Reading an antibody interface on nucleoid-associated protein NH26_16535

The binder covers a surface of nucleoid-associated protein NH26_16535, from the Bacteroidota/Chlorobiota group, where a glycine-rich loop and its flanking strands meet a helical face. Charged side chains, mostly acidic, surround a small hydrophobic patch.

Target sequence: MDFSNMFGQLKDVQEKLKAAQEELVNVVAEADAGGGMVRCVANAKKQVIKLEIDPLLCKEEDKEMLQDLVIAAVNKAIAEADQKGQERLMKTTKGMMPNIPGMDFGNLG

Starting antibody Fv: VH: QVQLVQSGAEVKKPGASVKVSCKAFGYTFTKSFIHWVRQAPGQGLEWVGWIYPSSGRTNYAQKFQGRVTMTRDTSISTAYMELSRLRSDDTAVYYCARTNIQRNGFDIWGQGTMVTVSS VL: DIQMTQSPSSVSASVGDRVTIACRASESIRNDLNWYQQRPGKAPQLLIYAASRLESGVPSRFSGSGSGTDFTLTINSLQPEDFATYYCQQHYNLPITFGGGTKLEIK

All structures and binding outcomes here are computer predictions, not measurements. HC and LC mark the binder's heavy and light chains, each numbered sequentially rather than by an antibody scheme. Each variant is ranked against the parent sequence, the best design so far.

Q: HC Phe33 rests against target Gly34, Met65 and Leu69. HC Tyr52 contacts target Met65 and hydrogen-bonds to Asp68, while LC Tyr92 lies against target Arg39. Would HC p.Phe33His, HC p.Tyr52Ala and LC p.Tyr92Arg together be an upgrade for binding?

A: No, a large predicted downgrade. The variant cannot be placed reliably on the target. Lost aromatic packing is a plausible cause, but no single swap can be blamed.

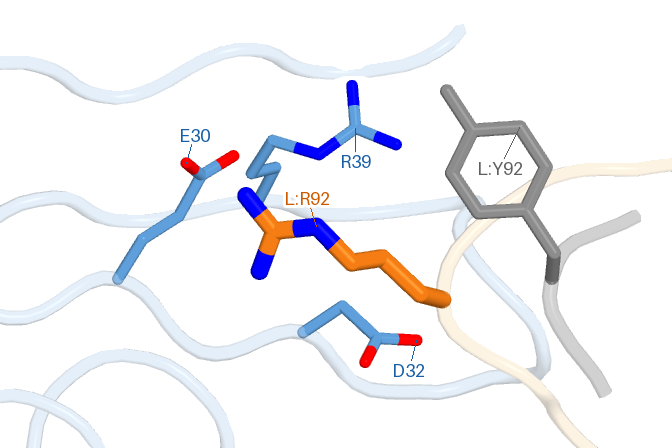
LC p.Tyr92Arg beside target Glu30, Asp32 and Arg39, with the old side chain gray, the new one orange and the target's residues blue. Here and below, any dashes link polar atoms that lie close in one sampled model; the text follows the consensus of the predictions, so the two can differ.

Q: HC Lys31 forms salt bridges with target Glu64 and Asp68, which also take hydrogen bonds from HC Ser54 and HC Tyr52, respectively. Do HC p.Lys31Asn, HC p.Tyr52Val and HC p.Ser54Asn reduce affinity?

A: Yes, predicted affinity falls sharply. With no trustworthy pose to inspect, one can only suspect that the acidic helix loses useful partners.

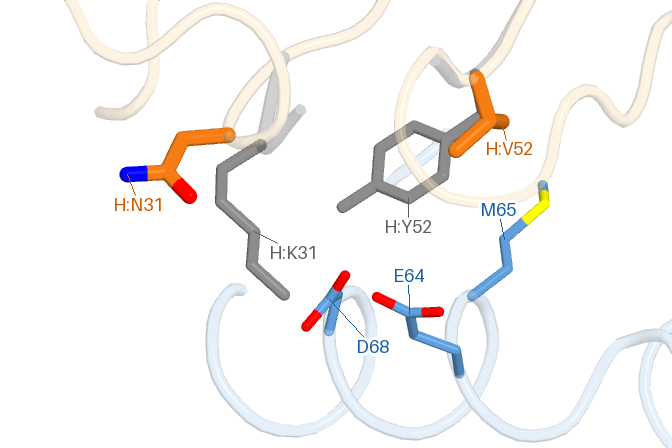
HC p.Lys31Asn and HC p.Tyr52Val, overlaid on the parent pose near target Glu64, Met65 and Asp68.

Q: HC Trp50 covers target Met37 and Met65, HC Tyr52 meets target Met65 and Asp68, and LC Asp32 sits near the target's own Asp32. Could HC p.Trp50Tyr, HC p.Tyr52Ile and LC p.Asp32Gln weaken the interaction?

A: Yes, they are predicted to weaken it greatly. The new contacts are uncertain, but disturbed packing around the methionines may outweigh any relief of charge repulsion.

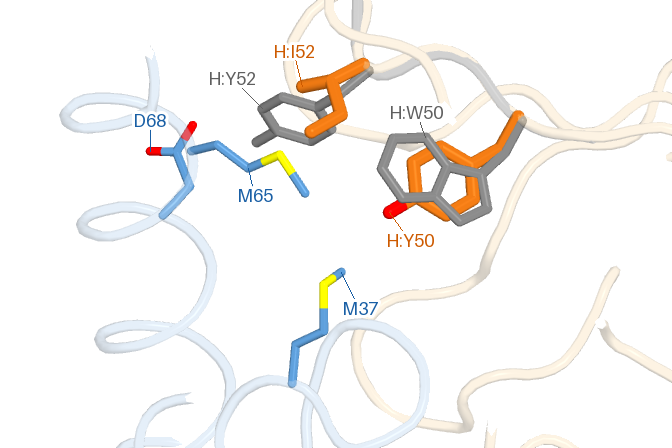
HC p.Tyr52Ile and HC p.Trp50Tyr, overlaid on the parent pose near target Met37, Met65 and Asp68.

Q: HC Phe33 and HC Ile101 share target Leu69, with the isoleucine also reaching Ala72. LC His91 grazes target Asp32, Gly35 and Gly36. After HC p.Phe33Val, HC p.Ile101Arg and LC p.His91Asn, how well does the antibody bind?

A: Far less well, the prediction suggests, and no dependable pose emerges. Removing a ring and adding a charge may both suit the hydrophobic patch poorly.

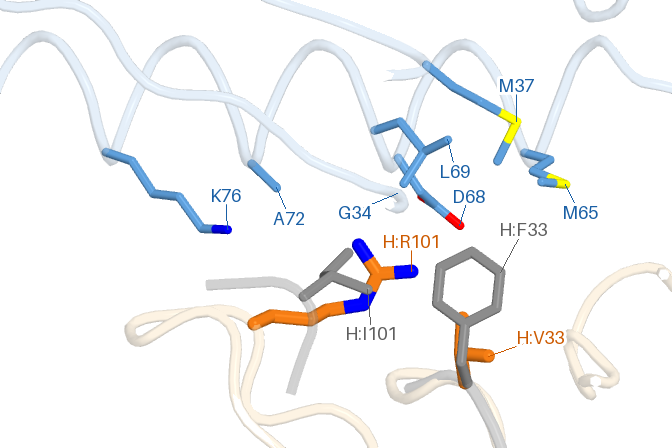
HC p.Ile101Arg and HC p.Phe33Val, overlaid on the parent pose near target Gly34, Met65, Leu69, Ala72 and Lys76.

Q: HC Asn104, in CDR-H3, hydrogen-bonds to target Lys76 and the backbone of target Asp32. Does HC p.Asn104Asp raise, lower or preserve binding?

A: It raises predicted binding greatly and enters the parent sequence. The aspartate forms a salt bridge with target Lys76, adding charge attraction with little change in shape. That apparently outweighs its closeness to target Asp32. Elsewhere, LC Asn31 gains a hydrogen bond to target Glu80, and LC Leu94 gains a backbone hydrogen bond to target Gly35.

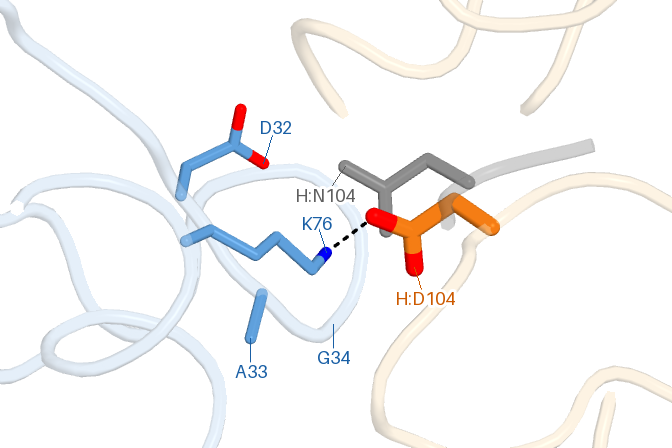
HC p.Asn104Asp with target Asp32, Ala33, Gly34 and Lys76.

Q: HC Tyr52, in CDR-H2, leans on target Met65 and Asp68 and hydrogen-bonds to the latter. Is binding worse or better with HC p.Tyr52Phe?

A: Worse, as modelled. Phenylalanine keeps the Met65 contact but loses Asp68, and packing by HC Lys31 and HC Phe33 also diminishes. Since only a hydroxyl is removed, its hydrogen bond probably helps seat this region.

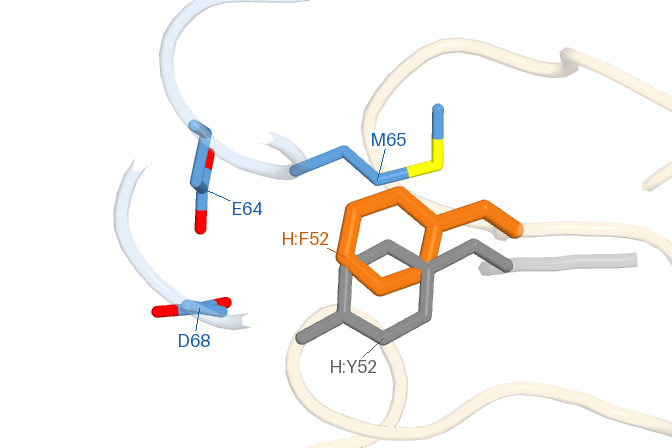
HC p.Tyr52Phe with target Glu64, Met65 and Asp68.

Q: HC Arg103 only brushes target Lys76, while LC Tyr92 holds target Arg39 through packing and a backbone hydrogen bond. Suppose HC p.Arg103Thr and LC p.Tyr92Arg are swapped in. Is that an upgrade?

A: No, a predicted downgrade. HC Thr103 stays marginal. LC Arg92 gains salt bridges to target Glu30 and Asp32 and a backbone bond to Gly36, but puts positive charge beside Arg39. Repulsion and lost packing may outweigh those gains, though the swaps are not separated.

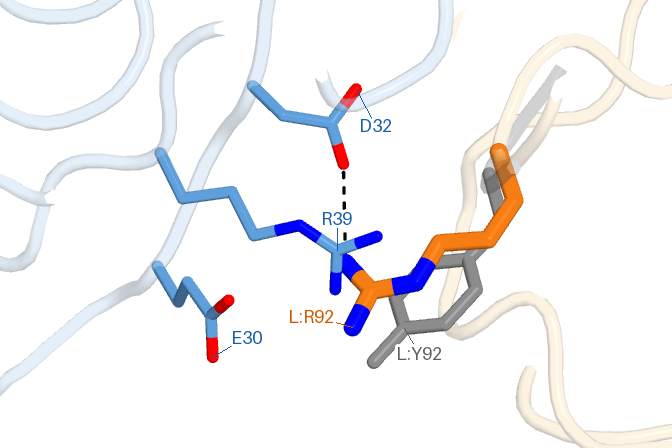
LC p.Tyr92Arg with target Glu30, Asp32 and Arg39.

Q: HC Tyr52 engages target Met65 and Asp68. HC Arg57 pairs with target Asp62 and touches Leu56 and Met65, and LC Tyr92 rests on target Arg39. Do HC p.Tyr52Asn, HC p.Arg57Ser and LC p.Tyr92Phe reduce affinity?

A: Yes, computed affinity drops. HC Asn52 hydrogen-bonds to target Asp62 and HC Ser57 to target Lys59, while LC Phe92 keeps just the backbone bond. The new polar contacts seem a poor exchange for the salt bridge and the cover over Met65, which HC Trp50 also leaves.

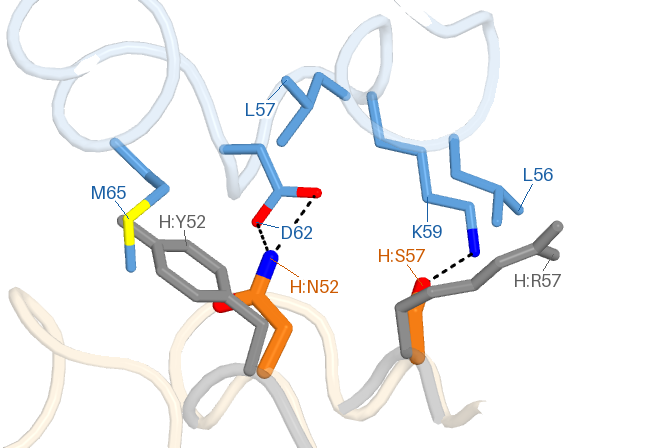
HC p.Arg57Ser and HC p.Tyr52Asn near target Leu56, Lys59, Asp62 and Met65, with the parent binder overlaid on the new pose.

Q: LC Tyr92, in CDR-L3, meets target Arg39 with both side chain and backbone. Could LC p.Tyr92Ser alone weaken the interaction?

A: Yes, it is expected to. The backbone hydrogen bond survives but the packing disappears, suggesting that the tyrosine side chain itself contributes.

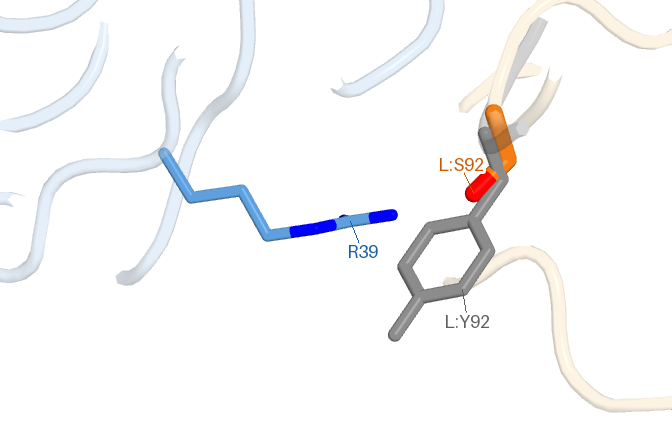
LC p.Tyr92Ser with target Arg39.

Q: HC Tyr52 contacts target Met65 and Asp68, and HC Ile101 sits against target Asp68, Leu69 and Ala72. After HC p.Tyr52His and HC p.Ile101Leu, how well does the antibody bind?

A: Better than before, by prediction, so both swaps carry forward. HC His52 keeps a hydrogen bond to Asp68 and lies against target Glu64 and Met65. HC Leu101 retains Asp68 and Ala72 but not Leu69. HC Arg57 reaches target Glu61, while HC Lys31 loses Asp68. These mixed changes do not clearly explain the gain, and neither swap can take sole credit.

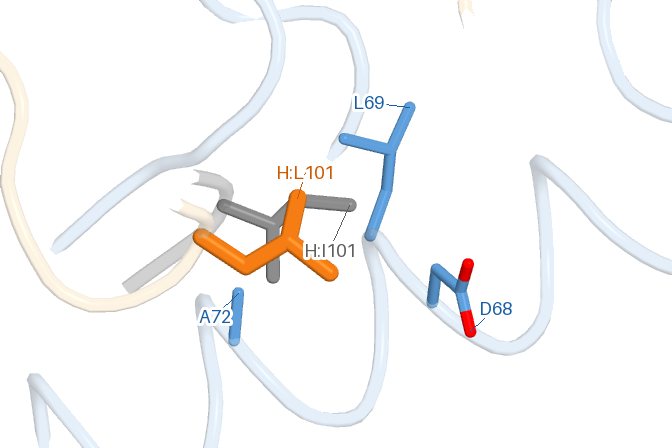
HC p.Ile101Leu with target Asp68, Leu69 and Ala72.

Q: LC Asp32, in CDR-L1, lies close to the like charge of target Asp32. Does LC p.Asp32Ala raise, lower or preserve binding?

A: It roughly preserves predicted binding, and the parent sequence stays. Alanine hardly reaches the target, and LC Arg30 trades a salt bridge with target Asp32 for one with Glu30. Any relief from repulsion appears small or offset.

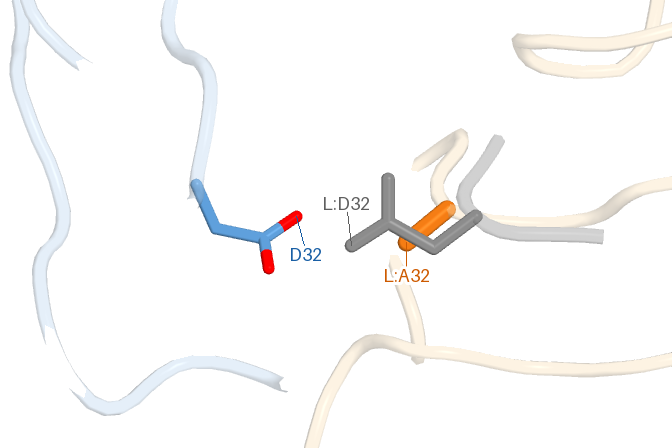
LC p.Asp32Ala with target Asp32.

Q: HC His52 touches target Glu64, Met65 and Asp68. HC Thr99 has no stable contact, and LC Asp32 still faces target Asp32. Is binding worse or better with HC p.His52Tyr, HC p.Thr99Glu and LC p.Asp32Ala?

A: Better, as computed, and all three enter the parent sequence. HC Glu99 hydrogen-bonds to the backbone of target Gly34, while LC Ala32 makes little contact. HC Tyr52 both packs and bonds with Asp68, and HC Lys31 regains its salt bridge there, though HC Ser54 loses Glu64. Because the alanine alone is about neutral, the heavy-chain swaps or the combination probably account for the gain.

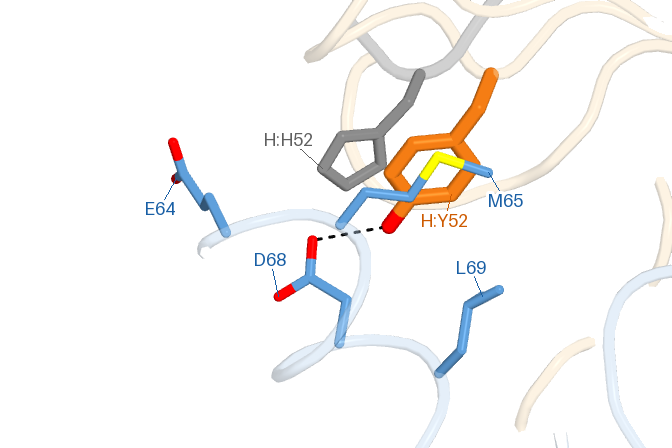
HC p.His52Tyr with target Glu64, Met65, Asp68 and Leu69.

Q: HC Phe33 covers target Gly34, Met65 and Leu69. LC Asn31 skims target Glu30 and Glu80, and LC Arg53 forms salt bridges with target Glu80 and Glu87. Would swapping in HC p.Phe33Val, LC p.Asn31Lys and LC p.Arg53Tyr be an upgrade?

A: No, a steep predicted downgrade. HC Val33 has no lasting contact, LC Lys31 scarcely reaches Glu80, and LC Tyr53 offers only a hydrogen bond to target Gln83. Lost hydrophobic packing and lost charge pairing could both contribute.

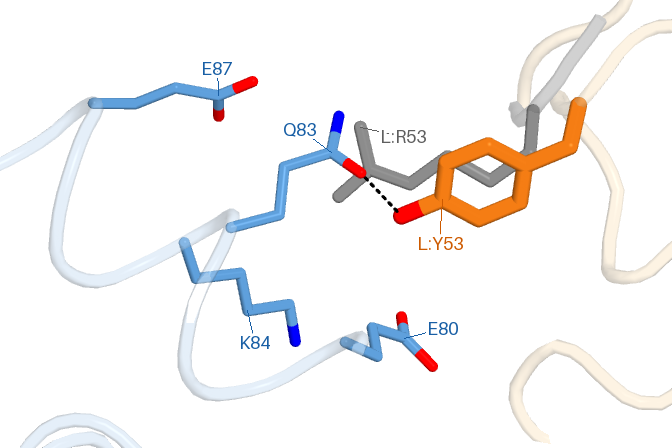
LC p.Arg53Tyr with target Glu80, Gln83, Lys84 and Glu87.

Q: HC Tyr52 bonds to target Asp68, HC Arg57 pairs with target Glu61 and Asp62, and both flank target Met65. Do HC p.Tyr52Asn and HC p.Arg57His reduce affinity?

A: Yes, modelled affinity falls greatly. HC Asn52 still touches Met65 but bonds to Asp62 instead, and HC His57 merely grazes target Lys59. HC Trp50 also loses target Gly34 and Met65. The shorter side chains probably cannot sustain the network along this acidic stretch.

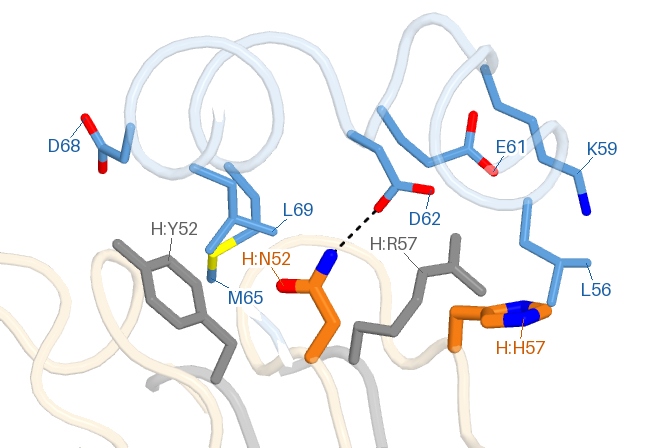
HC p.Arg57His and HC p.Tyr52Asn with target Lys59, Glu61, Asp62, Met65 and Asp68.

Q: HC Gln102 lightly touches target Lys76. LC Leu94 nestles against target Gly35 and Met37, bonding backbone to backbone with Gly35. Could HC p.Gln102Gly and LC p.Leu94Pro weaken the interaction?

A: Yes, a large weakening is predicted. HC Gly102 remains peripheral, LC Pro94 hardly meets Gly35, and HC Trp50 and HC Glu99 lose their bonds to target Gly34. Proline lacks a backbone NH, which may loosen the hold on the loop, although glycine's flexibility could also matter.

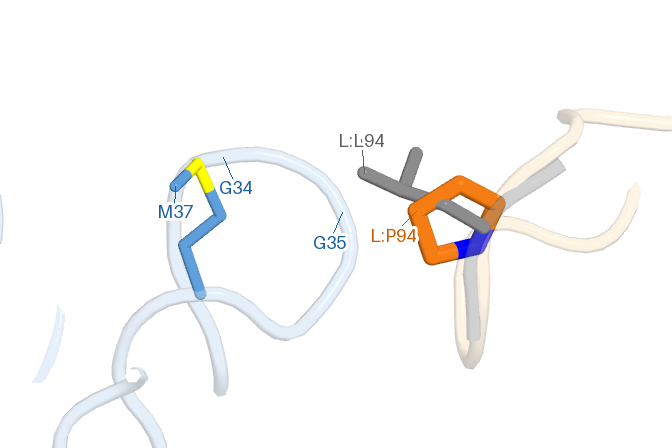
LC p.Leu94Pro with target Gly34, Gly35 and Met37.

The best design overall carries HC p.Thr99Glu, HC p.Ile101Leu, HC p.Asn104Asp and LC p.Asp32Ala, with tyrosine back at HC position 52. Its predicted binding is far better than the start's, and its interface is modelled with confidence.

Final sequence: VH: QVQLVQSGAEVKKPGASVKVSCKAFGYTFTKSFIHWVRQAPGQGLEWVGWIYPSSGRTNYAQKFQGRVTMTRDTSISTAYMELSRLRSDDTAVYYCARENLQRDGFDIWGQGTMVTVSS VL: DIQMTQSPSSVSASVGDRVTIACRASESIRNALNWYQQRPGKAPQLLIYAASRLESGVPSRFSGSGSGTDFTLTINSLQPEDFATYYCQQHYNLPITFGGGTKLEIK

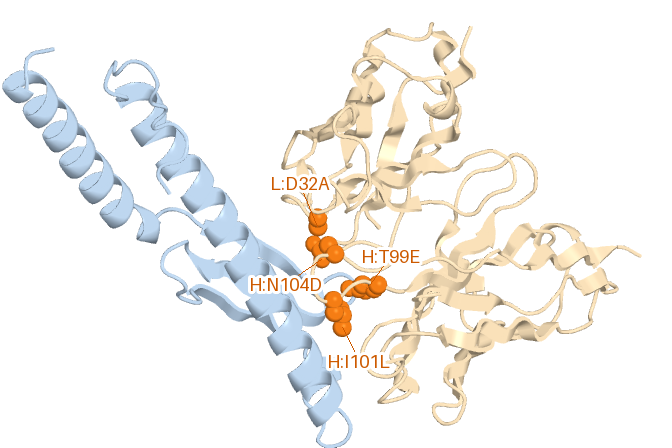
The whole final complex, with the target pale blue, the binder pale orange and side chains that differ from the start as orange spheres.

The predictions most clearly favor aspartate at HC 104, opposite target Lys76. Around target Met37, Met65, Leu69 and Ala72, they favor aromatic bulk at HC 33 and HC 50 and an aliphatic side chain at HC 101, although that evidence comes from combined swaps. HC 52 does best with a ring that can hydrogen-bond to target Asp68, and LC 92 with tyrosine against target Arg39.

The favored design also meets the acidic rim with HC Lys31, HC Arg57, LC Arg30 and LC Arg53, and holds the glycine loop's backbone through HC Trp50, HC Glu99 and LC Leu94. The predictions argue against shrinking the aromatics or removing the HC Tyr52 hydroxyl. More tentatively, they disfavor giving up the rim's salt bridges, placing arginine at HC 101 or LC 92, and putting proline at LC 94.